Designing a minibinder against a putative pre-16S rRNA nuclease

The starting design is a helical minibinder of 82 residues that lays its first and third helices against a putative pre-16S rRNA nuclease from a candidate division NC10 bacterium. All structures and binding outcomes here come from computer modelling, not from measurement.

Target (possibly one domain of the protein): MKVLAVDWGWAKYGLAVSDDLGLTAHGLGTFPRRSEAQMLDAIAEQVGALHVDAIVVGLPRNMDGSDGPSAEAARAFAKALEDRSRLPVHLWDERLTTMAAERMLVGAGVRRRARRGLVDQVAATLILQGFLDRQRAAARRDAP

Starting design: SEENEDILLDILEEKFNEMHAIVMEVKRRGKKKKDVKLAKKILDKYKEEMLKEVKKYVGGDPEFVEQVNNVYEEILAILLSN

Predicted complex (target, then binder):
Amino acid sequence: MKVLAVDWGWAKYGLAVSDDLGLTAHGLGTFPRRSEAQMLDAIAEQVGALHVDAIVVGLPRNMDGSDGPSAEAARAFAKALEDRSRLPVHLWDERLTTMAAERMLVGAGVRRRARRGLVDQVAATLILQGFLDRQRAAARRDAP
Amino acid sequence: SEENEDILLDILEEKFNEMHAIVMEVKRRGKKKKDVKLAKKILDKYKEEMLKEVKKYVGGDPEFVEQVNNVYEEILAILLSN
Repeated sequence: MKVLAVDWGWAKYGLAVSDDLGLTAHGLGTFPRRSEAQMLDAIAEQVGALHVDAIVVGLPRNMDGSDGPSAEAARAFAKALEDRSRLPVHLWDERLTTMAAERMLVGAGVRRRARRGLVDQVAATLILQGFLDRQRAAARRDAP
Repeated sequence: SEENEDILLDILEEKFNEMHAIVMEVKRRGKKKKDVKLAKKILDKYKEEMLKEVKKYVGGDPEFVEQVNNVYEEILAILLSN
């Protein structure tokens, strides 16, 4: 099962894809978001070219678990992508993976602006790896 | 250059997020007519500033100009929708 992850933004987005077994995440890069329509077309092309079976979209929530402005946009995008691709689109709460990466960088003494840049560069990969790890853990619990 | 494009995209991302937050605040306050008018003026100023950044970093590259215009219109549509 090959999974594609999307780190949605207004001006840019990040992509990552899993191996065929859905075990490890590999970054595909960061791309300009020229419009919603352009982004949907570009991702549909990647889905076809990479033979993607499922999609995960990162969901930036407030610390209290409520949706902020960015989360609302990401949810709207995920719905549009599901309609366009006819694939399962999952949402992944970025708070846990982003907090872990942020905590590590704070511990290393990296300043706030530099931390944002580093997390942004790997955000789609972090989303995807977190999703894959959770799916694998769930499969182990359900196994006889 | 690819580096200039990356810097520009970061700048645009920050500005679009600020614009969207303003729109969501206006919607939270009930989309009063005077708030919508003020927000529209503020969004227009953001667009002007972003187009200056496009000229600065990528020489007014048409694809980036179009991107600013397209995403501005997307955010503006949220402000104006019922």

The binder's Glu13, Phe16, His20, Val71, Ile75 and Ile78 surround the target's Trp10. From helix 1, Asp10 forms a salt bridge with target Lys12, and Asn17 hydrogen-bonds to target Ser70. From helix 3, Glu63, Phe64, Gln67, Asn70 and Glu74 follow the target's Arg33–Ser35 loop. Each candidate is made from the template, the best design so far, and compared with it.

1. What does L12K do in helix 1? Prediction: it binds worse, and the template stays. Binder Leu12 only grazes target Ala11, as does lysine. Elsewhere, binder Leu9 gains contact with Ala11, while binder Gln67 loses its hydrogen bond to the Arg34 side chain. That loss may matter, though its link to the substitution is unclear.

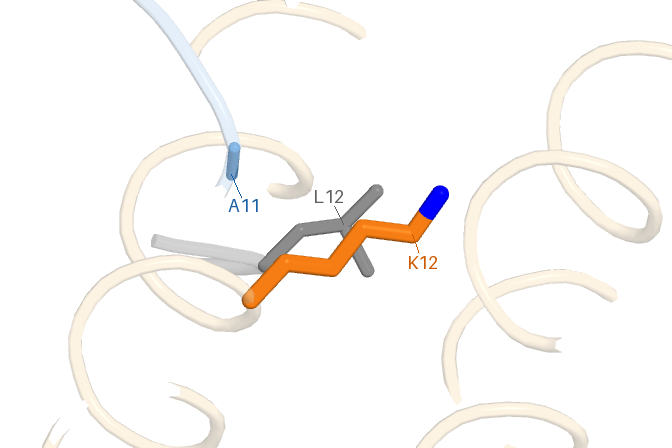
L12K near target Ala11, with the old side chain gray, the new one orange and target residues blue. Dashes in these pictures mark polar contacts in a single prediction; only those that persist from model to model count as bonds in the text.

2. How does K45E + Q67L fare? Prediction: binding is far worse, and the pair is dropped. The model cannot place this candidate reliably. Lys45, in helix 2, has no lasting target contact, but Gln67 hydrogen-bonds to the backbone of target Ala11 and Arg33, and to Arg34. Leucine's side chain cannot make such bonds, so it is the likelier cause, though untested alone.

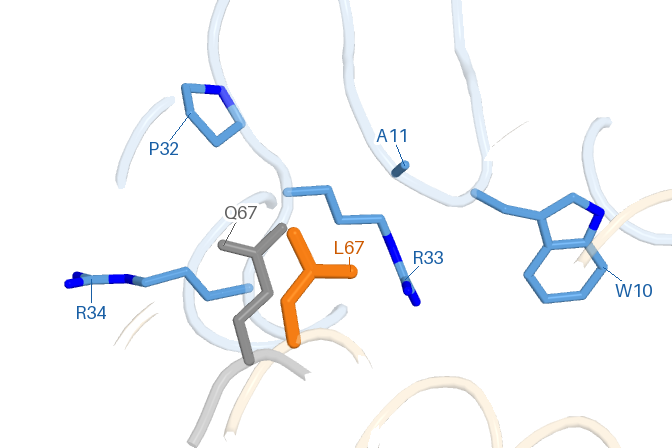
Q67L with target Trp10, Ala11, Pro32, Arg33 and Arg34.

3. What follows from H20F + V71T? Prediction: the candidate binds better and becomes the template. Phe20 keeps histidine's contacts with target Trp10 and Pro69 and also reaches Ala73, a nonpolar patch suited to a phenyl ring. Thr71, about the size of valine, still touches Trp10 and adds a hydrogen bond to target Arg33. Binder Asn17 loses its bond to Ser70. Either substitution, or both, could account for the gain.

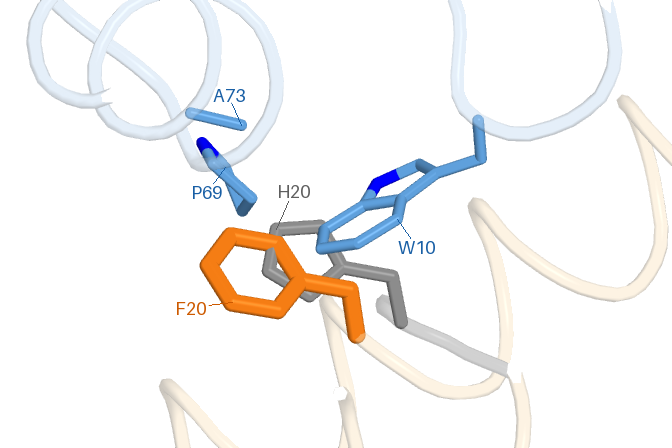
H20F with target Trp10, Pro69 and Ala73.

4. What about N70D + I75W in helix 3? Prediction: this pair binds far worse and is set aside. No dependable complex emerges. In the template, Asn70 hydrogen-bonds to the backbone of target Arg34 and touches Ser35, while Ile75 rests against Trp10. Aspartate lacks the amide's hydrogen-bond donor, and tryptophan may be too bulky, but their effects cannot be separated.

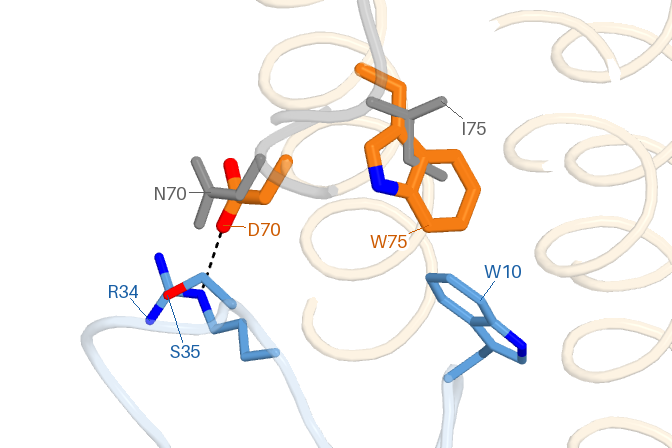
N70D + I75W with target Trp10, Arg34 and Ser35.

5. Where does L12I + F20Y lead? Prediction: to worse binding, so the template stands. Binder Ile12 sits more firmly against target Ala11, which Leu9 also reaches, but Phe16 loses touch with it. Tyr20 meets the same Trp10, Pro69 and Ala73 as phenylalanine. Its hydroxyl may suit that patch poorly, or the branched isoleucine may disturb helix 1.

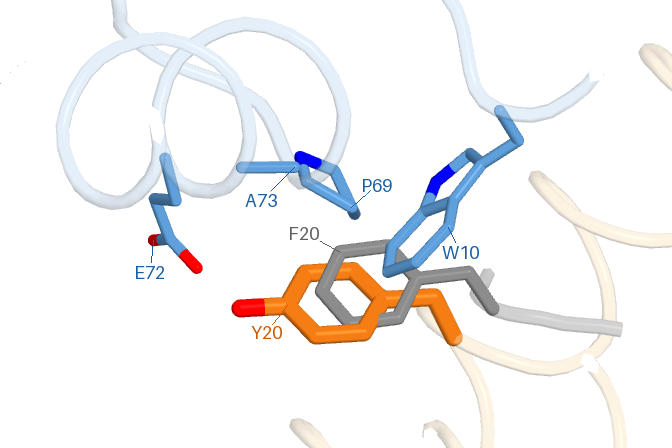
F20Y with target Trp10, Pro69, Glu72 and Ala73.

6. What is the effect of R29K? Prediction: the design binds better, and Lys29 is carried forward. Neither arginine nor lysine at this helix 1 position makes lasting contact with the target, and both are positively charged. The contacts offer no explanation for the gain.

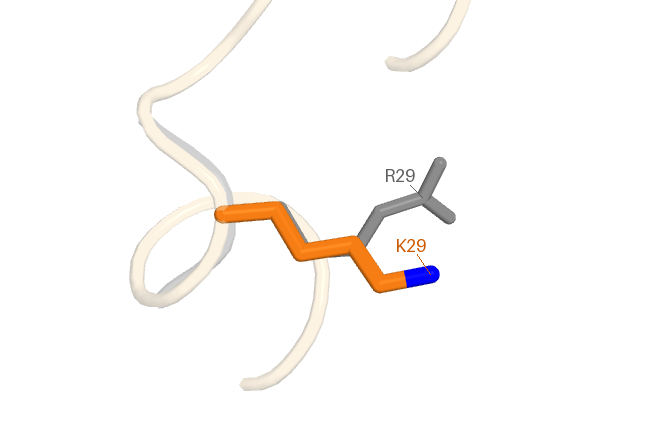
R29K, with no target residue near enough to be drawn.

7. How does Q67H compare? Prediction: it binds far worse, and glutamine stays. Histidine retains the bonds to the backbone of target Ala11 and Arg33 and adds packing against Ala11. However, the hydrogen bond to Arg34 disappears, as does that between binder Thr71 and Arg33. A rigid ring probably cannot reproduce the arrangement that glutamine's flexible amide supports.

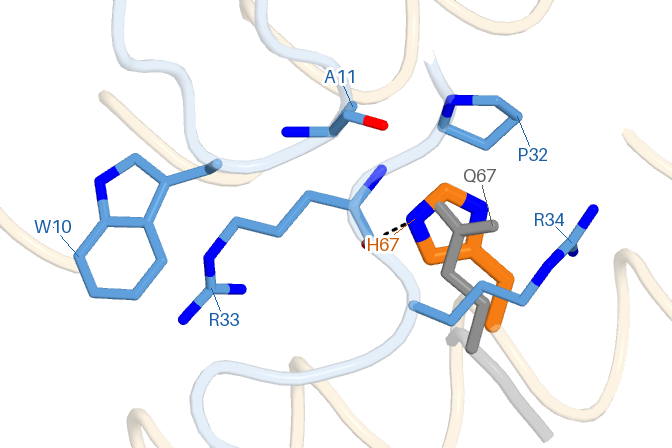
Q67H with target Trp10, Ala11, Pro32, Arg33 and Arg34.

8. What happens with E13W + Q67Y? Prediction: far worse binding, and neither is kept. The binder's position becomes uncertain. In the template, Glu13 lies along target Gly9, Trp10 and Ala11 and hydrogen-bonds to the backbone of the last two. Tryptophan cannot accept those bonds as a carboxylate does, and tyrosine removes the Gln67 amide. Large rings plausibly fit poorly so close to the target's backbone.

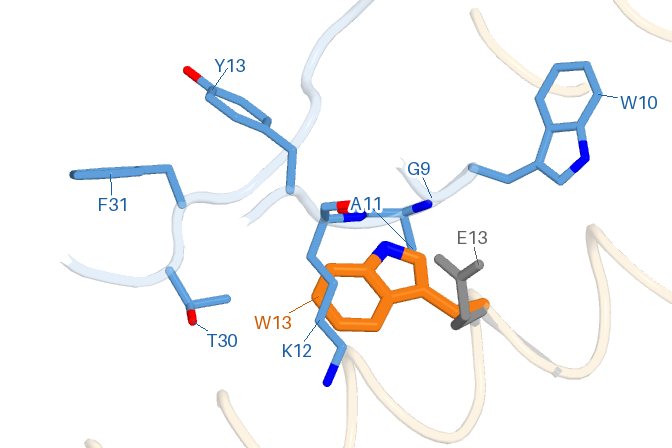
E13W, overlaid on the template's pose, with target Gly9 to Tyr13, Thr30 and Phe31.

9. What comes of E63D + E74R? Prediction: the candidate binds far worse and is discarded. It finds no convincing placement. Binder Glu63 and Glu74 form salt bridges with target Arg34 and Arg33 respectively, and Glu74 also bonds to the backbone of Glu36, despite lying near its negative side chain. Aspartate shortens the reach to Arg34, while Arg74 would probably repel Arg33.

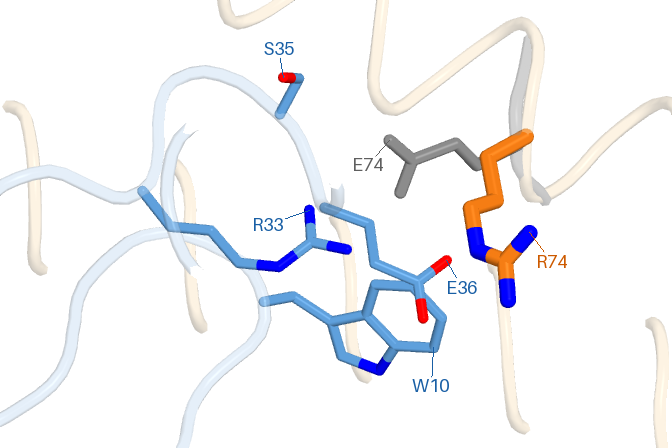
E74R, overlaid on the template's pose, with target Trp10, Arg33, Ser35 and Glu36.

10. And E63M + T71R? Prediction: binding is far worse, leaving the template unchanged. The modelled arrangement is unreliable. Methionine removes the charge that pairs with target Arg34. Arginine puts a long, positive side chain where the small Thr71 fits against Trp10 and bonds to Arg33. Lost attraction, crowding and repulsion could all contribute.

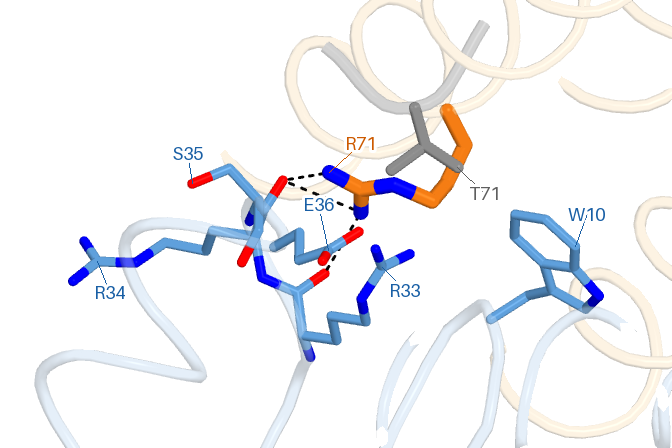
T71R with target Trp10 and Arg33 to Glu36.

11. What does F16M do? Prediction: it binds about the same, and the template keeps Phe16. Methionine covers target Trp10 and Ala11 just as phenylalanine does. This helix 1 position seems to accept a sizeable nonpolar side chain with or without a ring.

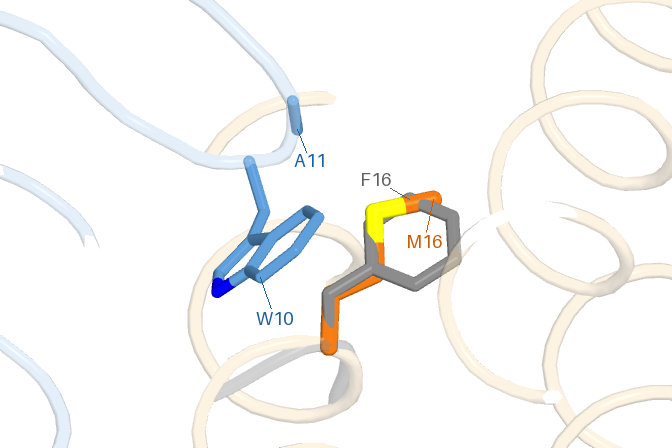
F16M with target Trp10 and Ala11.

12. How does F64K + E74N turn out? Prediction: this candidate binds far worse and is not adopted. The model settles on no trustworthy complex. Binder Phe64 only brushes target Arg34, and lysine would bring a like charge near it. Asparagine is shorter than Glu74 and neutral, so it cannot keep the salt bridge to Arg33. Both changes plausibly weaken attraction to this positive loop.

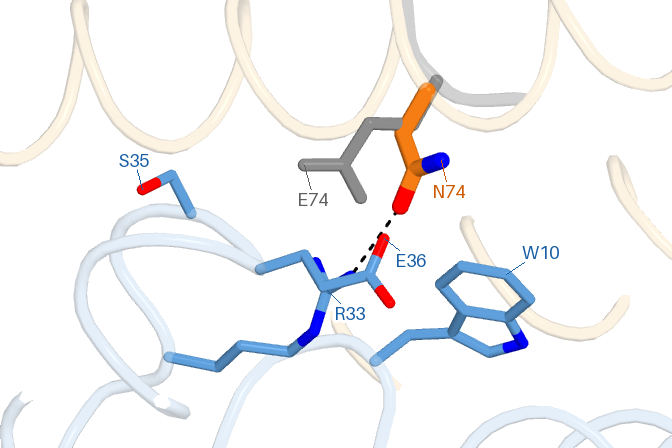
E74N with target Trp10, Arg33, Ser35 and Glu36.

13. What results from E63F + Q67H? Prediction: far worse binding, so both are dropped. Phe63 lies against target Pro32 and Arg34 but gives up the salt bridge. As in candidate 7, the hydrogen bonds from position 67 to Arg34 and from Thr71 to Arg33 vanish. Contact with target Ser35 passes from binder Asn70 to Glu74. The added packing evidently fails to offset the lost polar bonds.

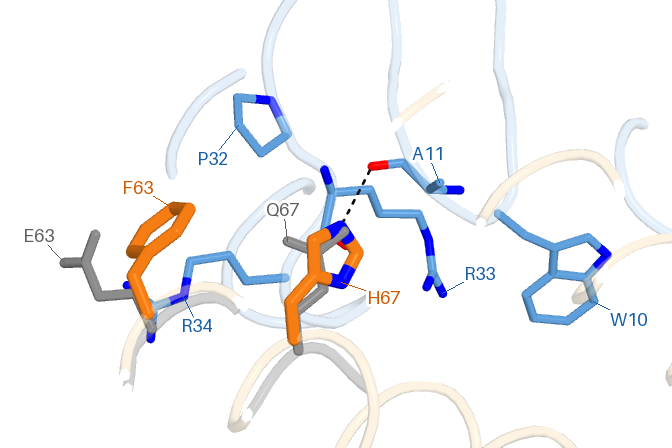
E63F + Q67H with target Trp10, Ala11, Pro32, Arg33 and Arg34.

14. How does L12M + K56E perform? Prediction: it binds better and becomes the template. Binder Met12 only skims target Ala11, like leucine before it, and position 56 in helix 2 has no lasting target contact either way. A more negative binder might suit the target's arginines, but the contacts explain nothing here, and neither substitution is tested alone.

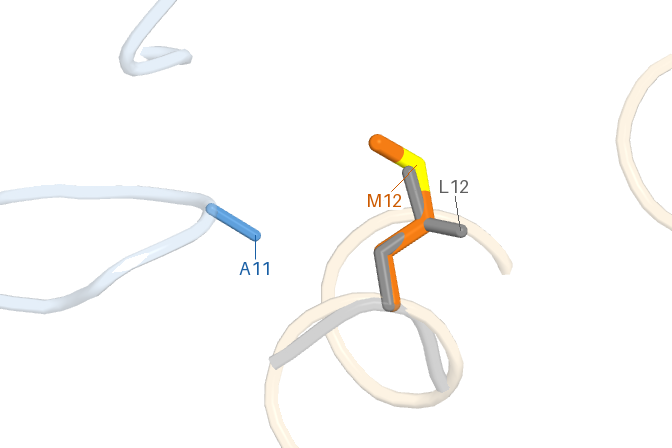
L12M near target Ala11.

15. What is the outcome of Q67Y + E74K? Prediction: binding is far worse, and the template holds. No credible docked structure is found. Tyrosine replaces the amide that links target Ala11, Arg33 and Arg34, and lysine reverses the charge facing Arg33. Although lysine could in principle pair with target Glu36, the result fits the view that position 74 mainly serves Arg33.

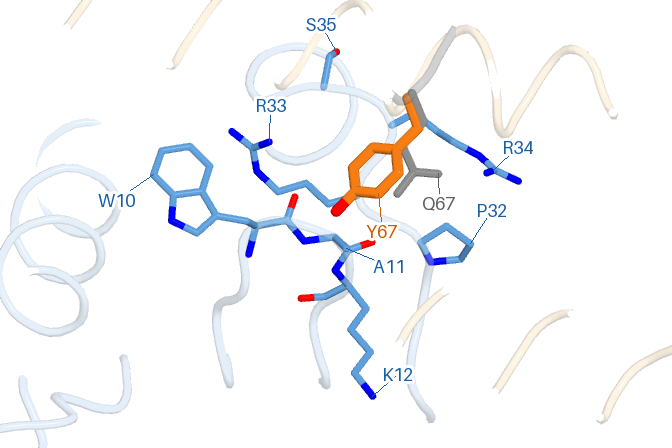
Q67Y, overlaid on the template's pose, with target Trp10 to Lys12 and Pro32 to Ser35.

16. What does F16M + L38K bring? Prediction: the pair binds better and is carried forward. Binder Met16 preserves the contacts with target Trp10 and Ala11, while position 38 in helix 2 makes no lasting contact before or after. Binder Glu74 no longer sits close to the like charge of Glu36, which may help. F16M alone made little difference on an earlier template, hinting at a role for Lys38 or the combination without establishing it.

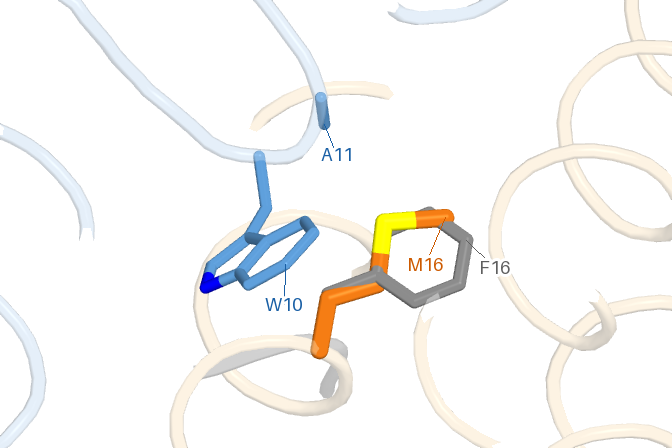
F16M with target Trp10 and Ala11.

Candidate 16 is the best design overall and is predicted to bind far better than the start, with a confidently modelled interface. It carries L12M + F16M + H20F + R29K + L38K + K56E + V71T.

Final design: SEENEDILLDIMEEKMNEMFAIVMEVKRKGKKKKDVKKAKKILDKYKEEMLKEVKEYVGGDPEFVEQVNNTYEEILAILLSN

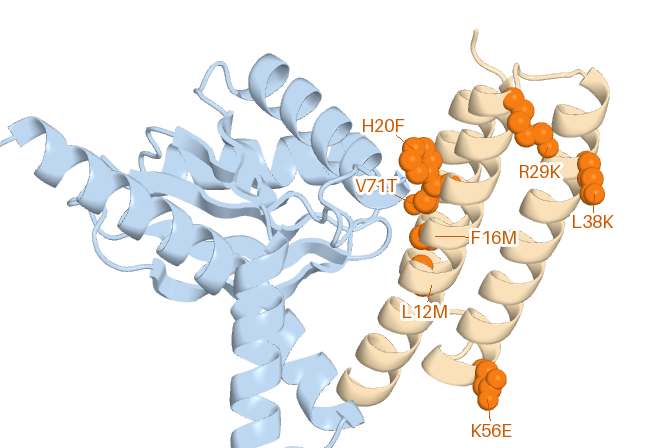
The final complex, with the target pale blue, the binder pale orange and side chains that differ from the start as orange spheres.

The predictions favor a binder that surrounds target Trp10 with nonpolar surface: methionine or phenylalanine at 16, phenylalanine at 20 extending to Pro69 and Ala73, and isoleucine at 75. A small polar residue, Thr71, can touch Trp10 while bonding to Arg33. They also favor Glu13, Gln67 and Asn70 for hydrogen bonds to the target's backbone, and Glu63 and Glu74 for salt bridges to Arg34 and Arg33. Binder Asp10 and Asn17 meet target Lys12 and Ser70 in the final model, though neither is varied.

The clearest thing to avoid is replacing Gln67, since every candidate that does so is predicted to bind far worse. On the evidence of paired substitutions, the predictions also disfavor altering either helix 3 glutamate at the arginine loop, placing positive charge beside that loop, and putting bulky side chains at 13, 71 or 75.